# Editing an antibody Fv against Lst7

The surface of *Saccharomyces cerevisiae* Lst7 covered by the modelled binder comprised a short strand, part of a helix and the neighbouring loops, where charged side chains lay among hydrophobic ones. The binder was an antibody Fv. All structures, and all gains, losses and neutral effects described here, were computational estimates rather than measurements.

Target sequence: MSSTVISLAHFCDKHGPRIISVTQSAEKGTLGEELLVPDYPTESYCESCLLQFPEESTRSMRCFIEDVPFITTQYSSIRYQLLNSIIKRAFSEETMIYDNMPFIFFDDLRGLNLVIGFKLYDENARGNERRYCFILTVDSRSHDDSMKMLSEHWNFIIGGFDKMIAYIKNIHKSEFLGKNKTVENNLETLNNNAFIGSYLRANKSKFGRNLVSLTDDKFLFVRIHKWNSFLLHTVMNENKLP

Starting design: VH: QITLKESGPTLVKPTQTLTLTCTFSGFSLITSGVSVGWIRQPPGKALEWLASIYWDRSKYNNPSLKSRLTVTKDTSKNQVVLTMTNMDPVDTATYYCARLEDYTYFDSWGQGTLVTVSS VL: DIQMTQSPSSLSTSVGDRVTITCRASQGISSYLAWYQQKPGKAPKLLIYEASSLESGVASRFSGSGSGTDFTFTISSLQPEDVATYFCQQFYSYPRTFGQGTKLEIK

This is the structural model for those sequences.
């Protein structure tokens, strides 16, 4: 079992802090085949919480880096309570300002966690914003060992998260600007008619949106999976050097 | 490393059913579940994807071959089997099995097997 | 189906030269394109994935670029062992489709 994982979480309008995805190595004999085909109910996930792969029936993703398998899932029965506790603390931290500034926390229960929060605009969300974070979790028996690993990889991990966040923000901005131009054009066309007042008072969609919808990139979670797997693999290999 | 090897008949008569077996091996097979695609290449021509079967048993067939293709997986034997019905001389090709990552490209290929369809 | 069109269909050049092969998709495929090398009588070998990422163990003289519909494969300095046919393949959607190939020869 890998002691280091990367999570993506958000603050759901309906559910509060929620894991969207967790990426971890599947060491031999540690995770078993059930993690490759996870059995969990998708009916209880709202649209904004959902991990969405390009093929609708797929509920996990796997890749190999130097013969080490890395798996991304939304649910991990092995670590569910731990990860749920971690994200609840991450979103309650007073110092998280969702501006890509990292922070860390450590305790005996949750281990060492490096968190970077960010926001995306969503007209369907409360306050028109969705809050997200990436979390590196080091679950080690020794505080000193965890801090040493984190300090040795600090710039690499922060740079890696910043790069993925920048990518997400950039494609989200492109999708947002495209939609706003269309709405502005439609309003301009309608401004010369008596319909505008009644049309503007019509109810808008209230559905929360997942990251695929916010970016119009059906492969977004494939990219996140591969990037997080690369980050984990690099950190794990450097720790194994004699 | 996973290695793949195709096996089956090299000569098939028109209208017969072709059955090809992809056998894979590697010391990491305990993680189970390899995703495999079948691709063919007629002599001197481009590669044509036939079918894929994923580690979770989901399947995708090339619609241009209609319902001629069946792909099955036998994890106890480390094998994936392609069945193609109603063979025709135009189906003469080298047939490859290849490993794929989810939703991606073919990162490890078998050596291929030439299947000739003639009377 | 997404059609993949390669050019040129064949190319003859000298050792040390820069080689450029292009691949065009009939619709946008983001960066979900791979490049393969196939030597005579051998299976294809993956060189480049996701348009620009070099596969492990592949020489650094190989590179790829592009997104959307237009993609480029480059050999910075041609070596004798690079004589092969090169194919692109999209993995954006099913059915997976390949380019017709570019046969590379040395003068």
């Amino acid at each position: 079992m890998s002691s280091t994982v990367i999570s993506l979480a958000h603050f759901c309008d309906k559910h509060g802090p929620r894991i969207i995805s967790v990426t971890q190595s599947a060491e031999k004999g540690t995770l078993g085949e059930e993690l490759l085909v996870p059995d969990y109910p998708t009916e209880s996930y709202c649209e904004s919480c959902l991990l969405q792969f390009p093929e609708e029936s797929t509920r996990s993703m796997r890749c190999f880096i130097e013969d080490v398998p890395f798996i991304t899932t939304q649910y991990s029965s092995i670590r569910y309570q731990l990860l749920n506790s971690i994200i609840k603390r991450a979103f309650s931290e007073e110092t998280m300002i969702y501006d890509n500034m990292p922070f860390i926390f450590f305790d005996d229960l949750r281990g060492l966690n490096l968190v970077i929060g960010f926001k995306l605009y969503d007209e369907n969300a409360r306050g028109n914003e969705r809050r997200y974070c990436f979390i590196l979790t080091v679950d080690s028996r020794s505080h000193d060992d965890s801090m040493k690993m984190l300090s040795e990889h600090w710039n690499f991990i922060i740079g890696g998260f910043d790069k993925m966040i920048a990518y997400i923000k950039n494609i989200h901005k492109s999708e947002f600007l495209g939609k706003n131009k269309t709405v502005e054009n439609n309003l301009e066309t309608l401004n010369n008619n008596a319909f505008i007042g009644s049309y503007l008072r019509a109810n808008k969609s209230k559905f929360g949106r997942n990251l695929v919808s916010l970016t119009d990139d059906k492969f977004l979670f494939v990219r996140i999976h591969k990037w997080n797997s690369f980050l984990l693999h690099t950190v794990m290999n450097e720790n194994k050097l004699p | 490393q996973i290695t793949l090897k195709e096996s089956g008949p090299t000569l098939v008569k028109p209208t017969q059913t072709l059955t090809l077996t992809c056998t894979f091996s590697g010391f990491s097979l305990i993680t189970s579940g390899v995703s495999v695609g079948w691709i063919r290449q007629p002599p001197g021509k481009a590669l044509e994807w036939l079918a894929s079967i994923y580690w979770d048993r989901s399947k995708y067939n090339n619609p241009s071959l209609k319902s001629r293709l069946t792909v099955t997986k036998d994890t106890s034997k480390n094998q994936v089997v392609l069945t193609m019905t109603n063979m025709d001389p135009v189906d003469t090709a080298t047939y490859y099995c290849a490993r794929l990552e989810d939703y991606t490209y073919f990162d490890s290929w078998g050596q291929g097997t030439l299947v000739t369809v003639s009377s | 189906d997404i059609q993949m069109t390669q050019s040129p269909s064949s190319l003859s050049t000298s050792v040390g030269d820069r080689v450029t092969i292009t691949c065009r998709a009939s619709q946008g495929i983001s960066s979900y394109l791979a490049w393969y090398q196939q030597k005579p009588g051998k299976a294809p070998k993956l060189l480049i994935y996701e348009a620009s990422s070099l596969e492990s163990g592949v020489a650094s003289r190989f590179s790829g670029s592009g997104s959307g519909t237009d993609f480029t494969f480059t050999i910075s300095s041609l070596q004798p062992e690079d004589v092969a046919t090169y194919f692109c393949q999209q993995f954006y959607s099913y059915p997976r489709t390949f380019g017709q190939g570019t046969k590379l020869e040395i003068k």

Binder residues carry the prefix H: (heavy chain) or L: (light chain), and unprefixed residues belong to Lst7. Numbering is sequential along each chain. Each mutant was built on, and compared with, the best design so far, called the working design.

## H:Ile30→Thr and H:Gly37→Ser

The first mutant combined H:Ile30→Thr and H:Gly37→Ser in CDR-H1. The starting design could not be placed reliably on Lst7, so the old contacts were unknown. After these edits, the binder was predicted to hold the target far more tightly, and it became the working design. H:Thr30 lay against Leu31 and Phe64, with its backbone hydrogen-bonded to Arg62. H:Ser37 made no lasting contact but may have supported the loop's shape; the two contributions could not be separated.

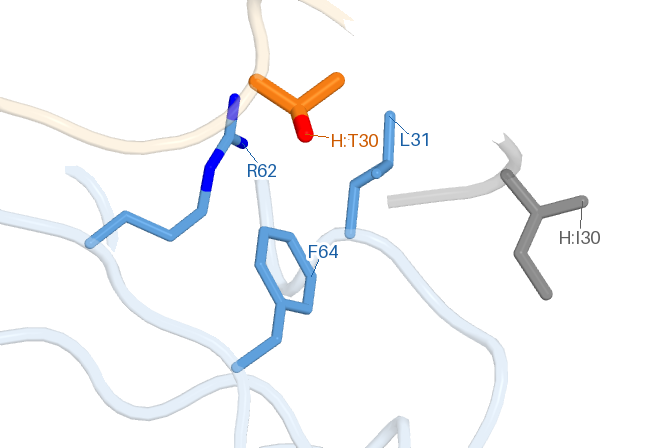
H:Ile30→Thr near Leu31, Arg62 and Phe64, with the old binder overlaid on the new pose, the old side chain gray, the new one orange and target residues blue. Throughout, dashed lines are the polar contacts of just the one model drawn; the text counts only contacts that most of the models share.

## H:Asp56→Tyr and L:Ser30→Asn

H:Asp56→Tyr replaced a CDR-H2 residue that grazed Thr58, and L:Ser30→Asn a CDR-L1 residue without a regular partner. The pair was notable for greatly impairing predicted binding, and was dropped. No reliable binding mode remained, so contacts offered no explanation, although an aromatic ring may have been too bulky for the aspartate's place.

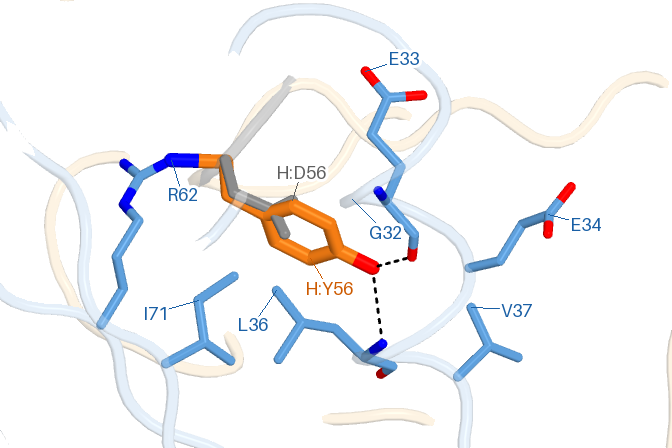
H:Asp56→Tyr with Glu33, Glu34, Leu36 and Arg62, the old binder overlaid on the new pose.

## H:Asp56→Glu and L:Ser30→Asn

H:Asp56→Glu lengthened the acid beside Thr58, again alongside L:Ser30→Asn at the unengaged serine. These edits were expected to weaken the complex, though with some doubt, and were not kept. L:Asn30 and L:Tyr32 gained hydrogen bonds to the Asp216 backbone, but H:Glu56 had no stable partner and H:Tyr103 stopped packing on Glu55. As only H:56 differed from the preceding mutant, glutamate appeared better tolerated there than tyrosine.

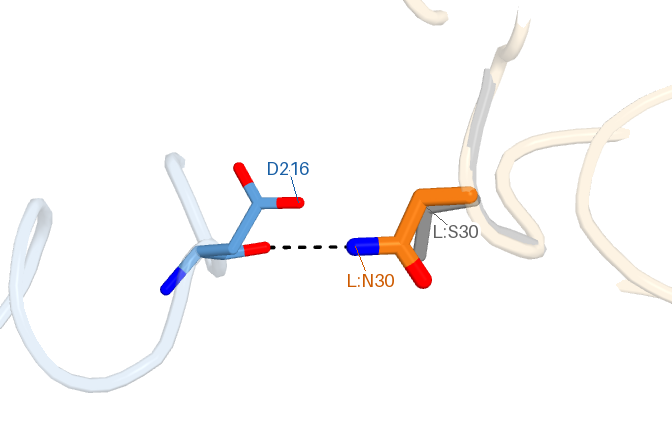
L:Ser30→Asn beside target Asp216.

## H:Thr30→Arg, H:Glu101→Gln and L:Ser30→Asn

H:Thr30→Arg altered the residue touching Leu31, Arg62 and Phe64, H:Glu101→Gln neutralised a CDR-H3 acid that brushed Lys226, and L:Ser30→Asn again replaced the unengaged serine. Their effect was to boost predicted binding, and all were carried forward. H:Arg30 preserved the threonine's contacts, H:Gln101 still brushed Lys226, and L:Asn30 hydrogen-bonded to the Asp216 backbone, while L:Tyr94 lost its packing on Glu55. The asparagine's longer reach may have helped, but it had not sufficed in earlier combinations.

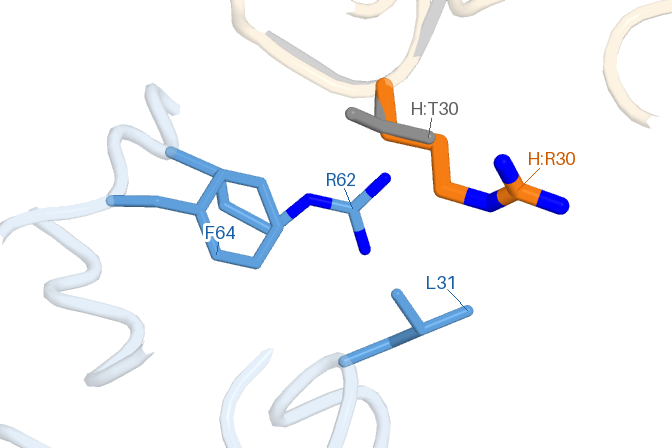
H:Thr30→Arg beside Leu31, Arg62 and Phe64.

## H:Ser32→Phe, H:Ser58→His, H:Tyr60→Asn and L:Tyr32→Leu

H:Ser32→Phe enlarged a residue nestled against Met61 and Arg62 and hydrogen-bonded to the latter's backbone, while H:Ser58→His changed one without a partner. H:Tyr60→Asn removed a ring contacting Glu55, and L:Tyr32→Leu one contacting Lys218 and Phe219. After these edits, the modelled binder held Lst7 far more loosely, and the working design stood. The mutant had no dependable placement. Crowding of the target strand or loss of the tyrosines' packing and hydrogen bonds could each have been responsible.

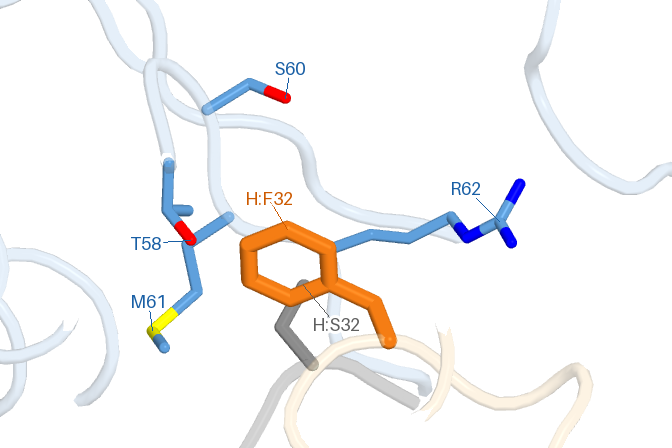
H:Ser32→Phe with Thr58, Ser60, Met61 and Arg62.

## H:Arg30→Ser, L:Asn30→Ser and L:Glu55→Gln

H:Arg30→Ser shortened the side chain lying on Leu31 and Phe64, L:Asn30→Ser removed the amide bonded to Asp216, and L:Glu55→Gln changed a CDR-L2 residue without lasting contacts. The combination merited attention for impairing computed binding, and was set aside. H:Ser30 retained Phe64 and the backbone bond to Arg62, but the Leu31 and Asp216 contacts disappeared. These losses plausibly outweighed a new hydrogen bond between H:Ser58 and Ser57.

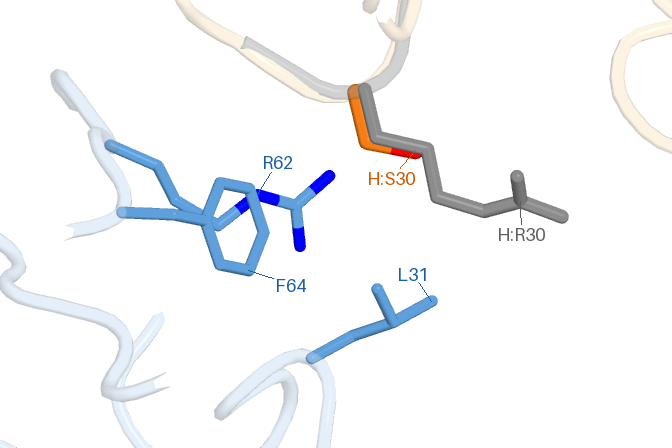
H:Arg30→Ser beside Leu31, Arg62 and Phe64.

## H:Ser32→Glu, H:Asp102→Gln, H:Thr104→Asp and L:Asn30→Tyr

H:Ser32→Glu changed the serine against Met61 and Arg62, and H:Asp102→Gln neutralised an acid that touched Val222 and formed a salt bridge with Lys226. H:Thr104→Asp and L:Asn30→Tyr replaced partners of Phe219 and Asp216, respectively. The set was expected to weaken the complex severely and was not retained. No convincing pose emerged. Losing the salt bridge or placing charges at closely packed positions may have been costly, but no single edit could be blamed.

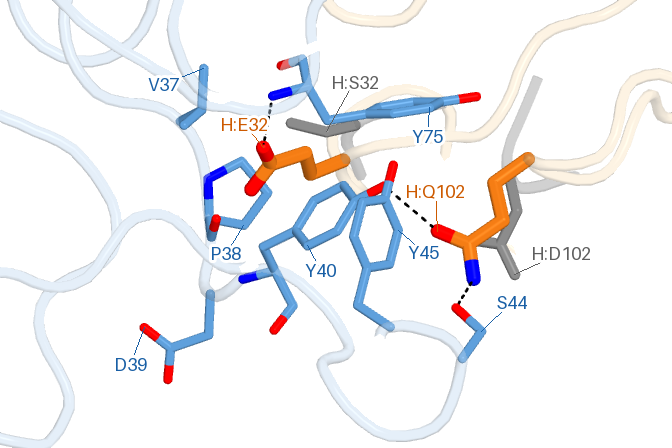
H:Ser32→Glu and H:Asp102→Gln with Asp39, Tyr40, Tyr45 and Tyr75, the old binder overlaid on the new pose.

## H:Arg30→Ser, H:Asp56→Glu, H:Ser58→Arg and L:Glu55→Gln

H:Arg30→Ser, on Leu31 and Phe64, and H:Asp56→Glu, near Thr58, were joined by H:Ser58→Arg and L:Glu55→Gln at unengaged positions. Their net effect was to boost predicted binding, giving a new working design. H:Arg58 packed against Ser57 and hydrogen-bonded to it, and L:Tyr94 returned to Glu55. H:Ser30 gave up Leu31, H:Glu56 only skimmed Thr58, and L:Gln55 remained free. The long arginine was a plausible contributor, since the other edits had appeared in less favourable mutants, but it was not tested alone.

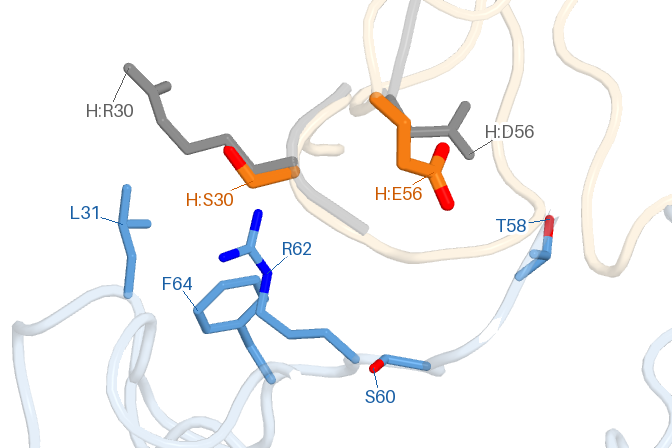
H:Arg30→Ser and H:Asp56→Glu with Leu31, Thr58, Ser60, Arg62 and Phe64.

## H:Ser30→Tyr, H:Thr31→Ile, H:Thr104→Tyr, L:Glu50→Leu and L:Phe91→Lys

H:Ser30→Tyr and H:Thr31→Ile enlarged residues resting on Phe64 and Cys63, respectively. H:Thr104→Tyr and L:Phe91→Lys altered neighbours of Phe219, and L:Glu50→Leu removed the acid paired with Arg223. After these edits, the binder was predicted to hold on far more loosely, and none was kept. Its position became uncertain, possibly through added bulk, the missing salt bridge or a charge introduced into the packing around Phe219.

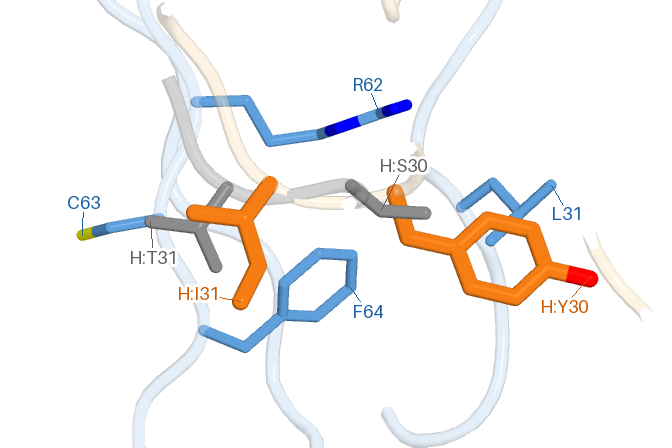
H:Ser30→Tyr and H:Thr31→Ile with Leu31, Arg62, Cys63 and Phe64.

## H:Ser30→Trp, H:Thr31→Gly, H:Arg58→His, L:Tyr32→Gln and L:Glu50→Gln

H:Ser30→Trp, H:Thr31→Gly and H:Arg58→His replaced partners of Phe64, Cys63 and Ser57, respectively. L:Tyr32→Gln removed the ring on Lys218 and Phe219, and L:Glu50→Gln the charge facing Arg223. This mutant was of interest for sharply impairing modelled binding, and was discarded. Without a trustworthy pose the cause stayed unresolved, although both chains had lost side chains that seemed suited to their partners.

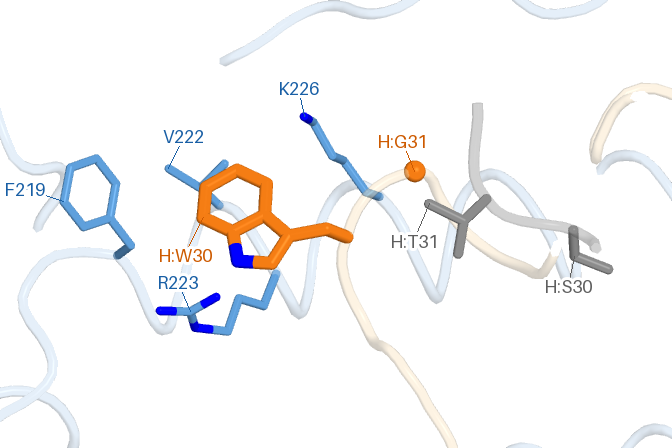
H:Ser30→Trp and H:Thr31→Gly with Phe219, Val222, Arg223 and Lys226, the old binder overlaid on the new pose.

## H:Arg58→Lys and H:Lys59→Thr

In CDR-H2, H:Arg58→Lys exchanged the basic residue bonded to Ser57, and H:Lys59→Thr changed its unengaged neighbour. The pair was expected to leave the complex about as strong as before, so the working design stayed. H:Lys58 merely grazed Ser57, H:Thr59 found no partner, and L:Tyr94 slipped off Glu55. The lost contacts may have contributed little or been offset elsewhere.

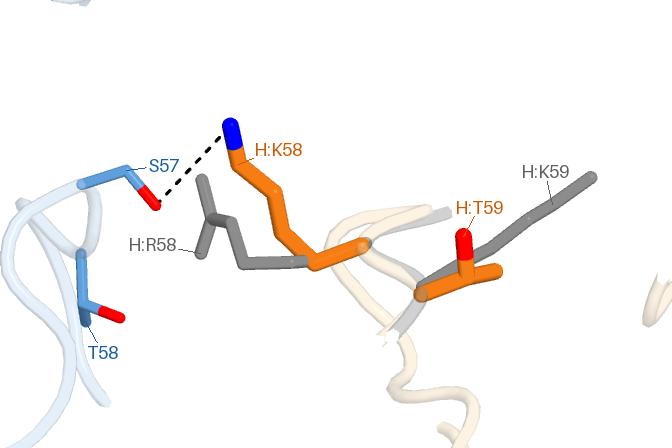
H:Arg58→Lys and H:Lys59→Thr beside Ser57 and Thr58.

## H:Ser30→Arg, H:Arg57→Asp, H:Arg58→Lys, H:Lys59→Thr and H:Ser108→Tyr

H:Ser30→Arg and H:Arg58→Lys changed residues on Phe64 and Ser57, while H:Arg57→Asp, H:Lys59→Thr and H:Ser108→Tyr affected positions without stable contacts. Together they boosted predicted binding slightly and entered the working design. H:Arg30 recovered Leu31, H:Lys58 lightly touched Glu55 and Glu56, and the others stayed unengaged. The restored packing may explain the small gain, although indirect effects could not be excluded.

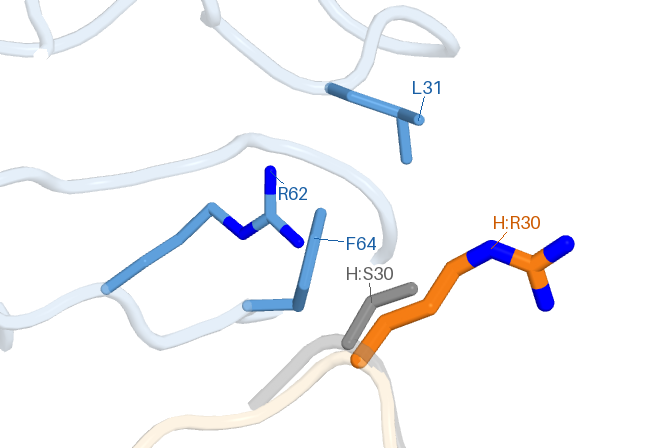
H:Ser30→Arg beside Leu31, Arg62 and Phe64.

## H:Ser35→Ala and H:Glu56→Asp

H:Ser35→Ala changed a CDR-H1 residue with no regular partner, and H:Glu56→Asp shortened an acid close to the like charge of target Glu56. After these edits, the modelled binder held Lst7 about as tightly as the working design, which was retained. H:Asp56 packed on Thr58, H:Lys58 packed on Glu56 and bonded to its backbone, and H:Tyr103 reached Met61, while H:Ala35 stayed free. H:Trp55 lost its packing on Arg62, perhaps cancelling these gains.

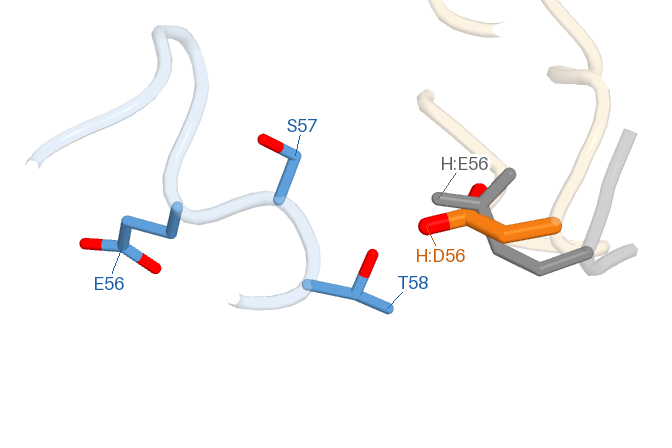
H:Glu56→Asp beside target Glu56, Ser57 and Thr58.

## H:Tyr60→Arg and L:Tyr94→Trp

H:Tyr60→Arg in CDR-H2 and L:Tyr94→Trp in CDR-L3 replaced tyrosines lying against Glu55, the former also bonded to its backbone. Their effect was to boost computed binding, and both were adopted. H:Arg60 took over the salt bridge to Glu55 from L:Arg96, while L:Trp94 scarcely touched that acid. Elsewhere, H:Arg30 formed a salt bridge with Asp67, H:Lys58 hydrogen-bonded to Ser57, and H:Tyr103 met Met61. Better charge pairing was a likely reason, though neither edit was isolated.

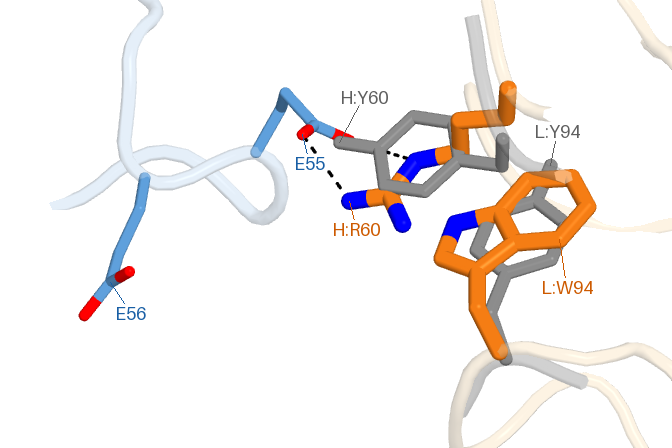
H:Tyr60→Arg and L:Tyr94→Trp beside target Glu55 and Glu56.

## H:Arg30→Lys and H:Thr104→Trp

H:Arg30→Lys replaced the arginine contacting Arg62, Phe64 and Asp67, and H:Thr104→Trp enlarged a residue on Phe219. The pair was expected to weaken the complex greatly and was not kept. H:Lys30 retained Arg62 and Phe64 and touched Leu31, but lacked the salt bridge. H:Trp104 still lay on Phe219, while H:Tyr103 lost Met61. Because earlier working designs had managed without the Asp67 bridge, the bulky indole may also have contributed by disturbing CDR-H3.

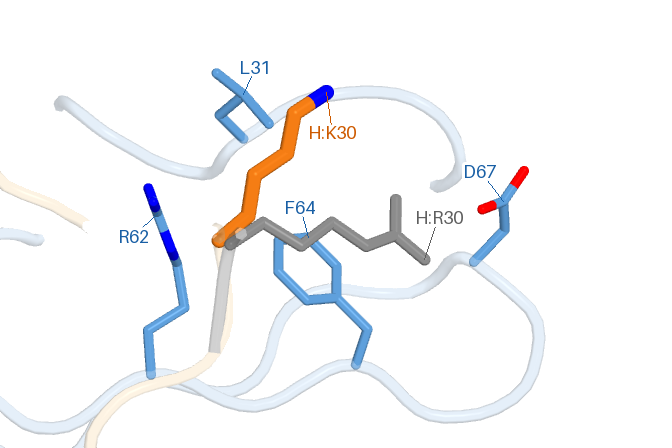
H:Arg30→Lys with Leu31, Arg62, Phe64 and Asp67.

## The final design and what Lst7 favoured

The best design overall was the mutant that introduced H:Tyr60→Arg and L:Tyr94→Trp, predicted to bind far better than the start. It also inherited H:Arg30, H:Ser37, H:Glu56, H:Asp57, H:Lys58, H:Thr59, H:Gln101, H:Tyr108, L:Asn30 and L:Gln55.

Final design: VH: QITLKESGPTLVKPTQTLTLTCTFSGFSLRTSGVSVSWIRQPPGKALEWLASIYWEDKTRNNPSLKSRLTVTKDTSKNQVVLTMTNMDPVDTATYYCARLQDYTYFDYWGQGTLVTVSS VL: DIQMTQSPSSLSTSVGDRVTITCRASQGINSYLAWYQQKPGKAPKLLIYEASSLQSGVASRFSGSGSGTDFTFTISSLQPEDVATYFCQQFYSWPRTFGQGTKLEIK

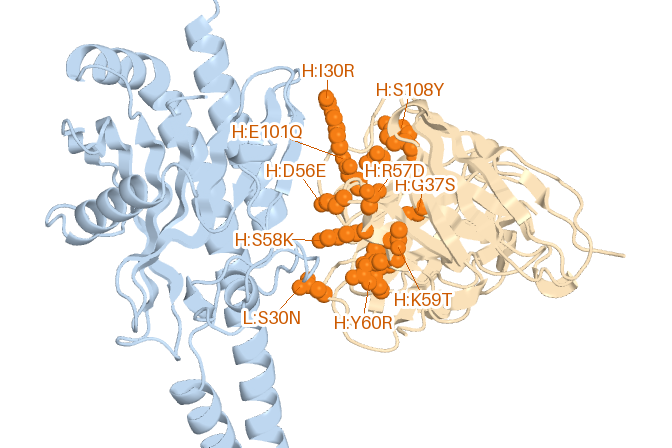
The final complex, with Lst7 pale blue, the binder pale orange and side chains that differ from the start as orange spheres.

Along the Met61–Phe64 strand, the predictions favoured backbone hydrogen bonds to Arg62 from H:30 and H:32, with small side chains at H:Thr31 and H:Ser32 and the ring of H:Trp55 on Leu36 and Arg62. Threonine and serine were accommodated at H:30, but arginine could also reach Asp67. Around Phe219, they favoured aromatic L:Tyr32 and L:Phe91 beside a compact H:Thr104. L:Asn30 and L:Tyr92 added hydrogen bonds to Asp216 and Lys218, respectively, and H:Tyr103 spanned Pro54, Glu55, Met61 and Val222.

The preferred charges were local. Basic H:Arg60 and H:Lys58 faced Glu55 and Ser57, whereas acidic H:Asp102 and L:Glu50 met Lys226 and Arg223 on the helix.

The predictions argued against tyrosine at H:56, where either acid was better tolerated. They also disfavoured bulk or charge at H:32 and H:104, replacement of H:Thr31 or the rings around Phe219, and removal of the helix-facing acids, although these latter cautions rested on mutants with several simultaneous edits.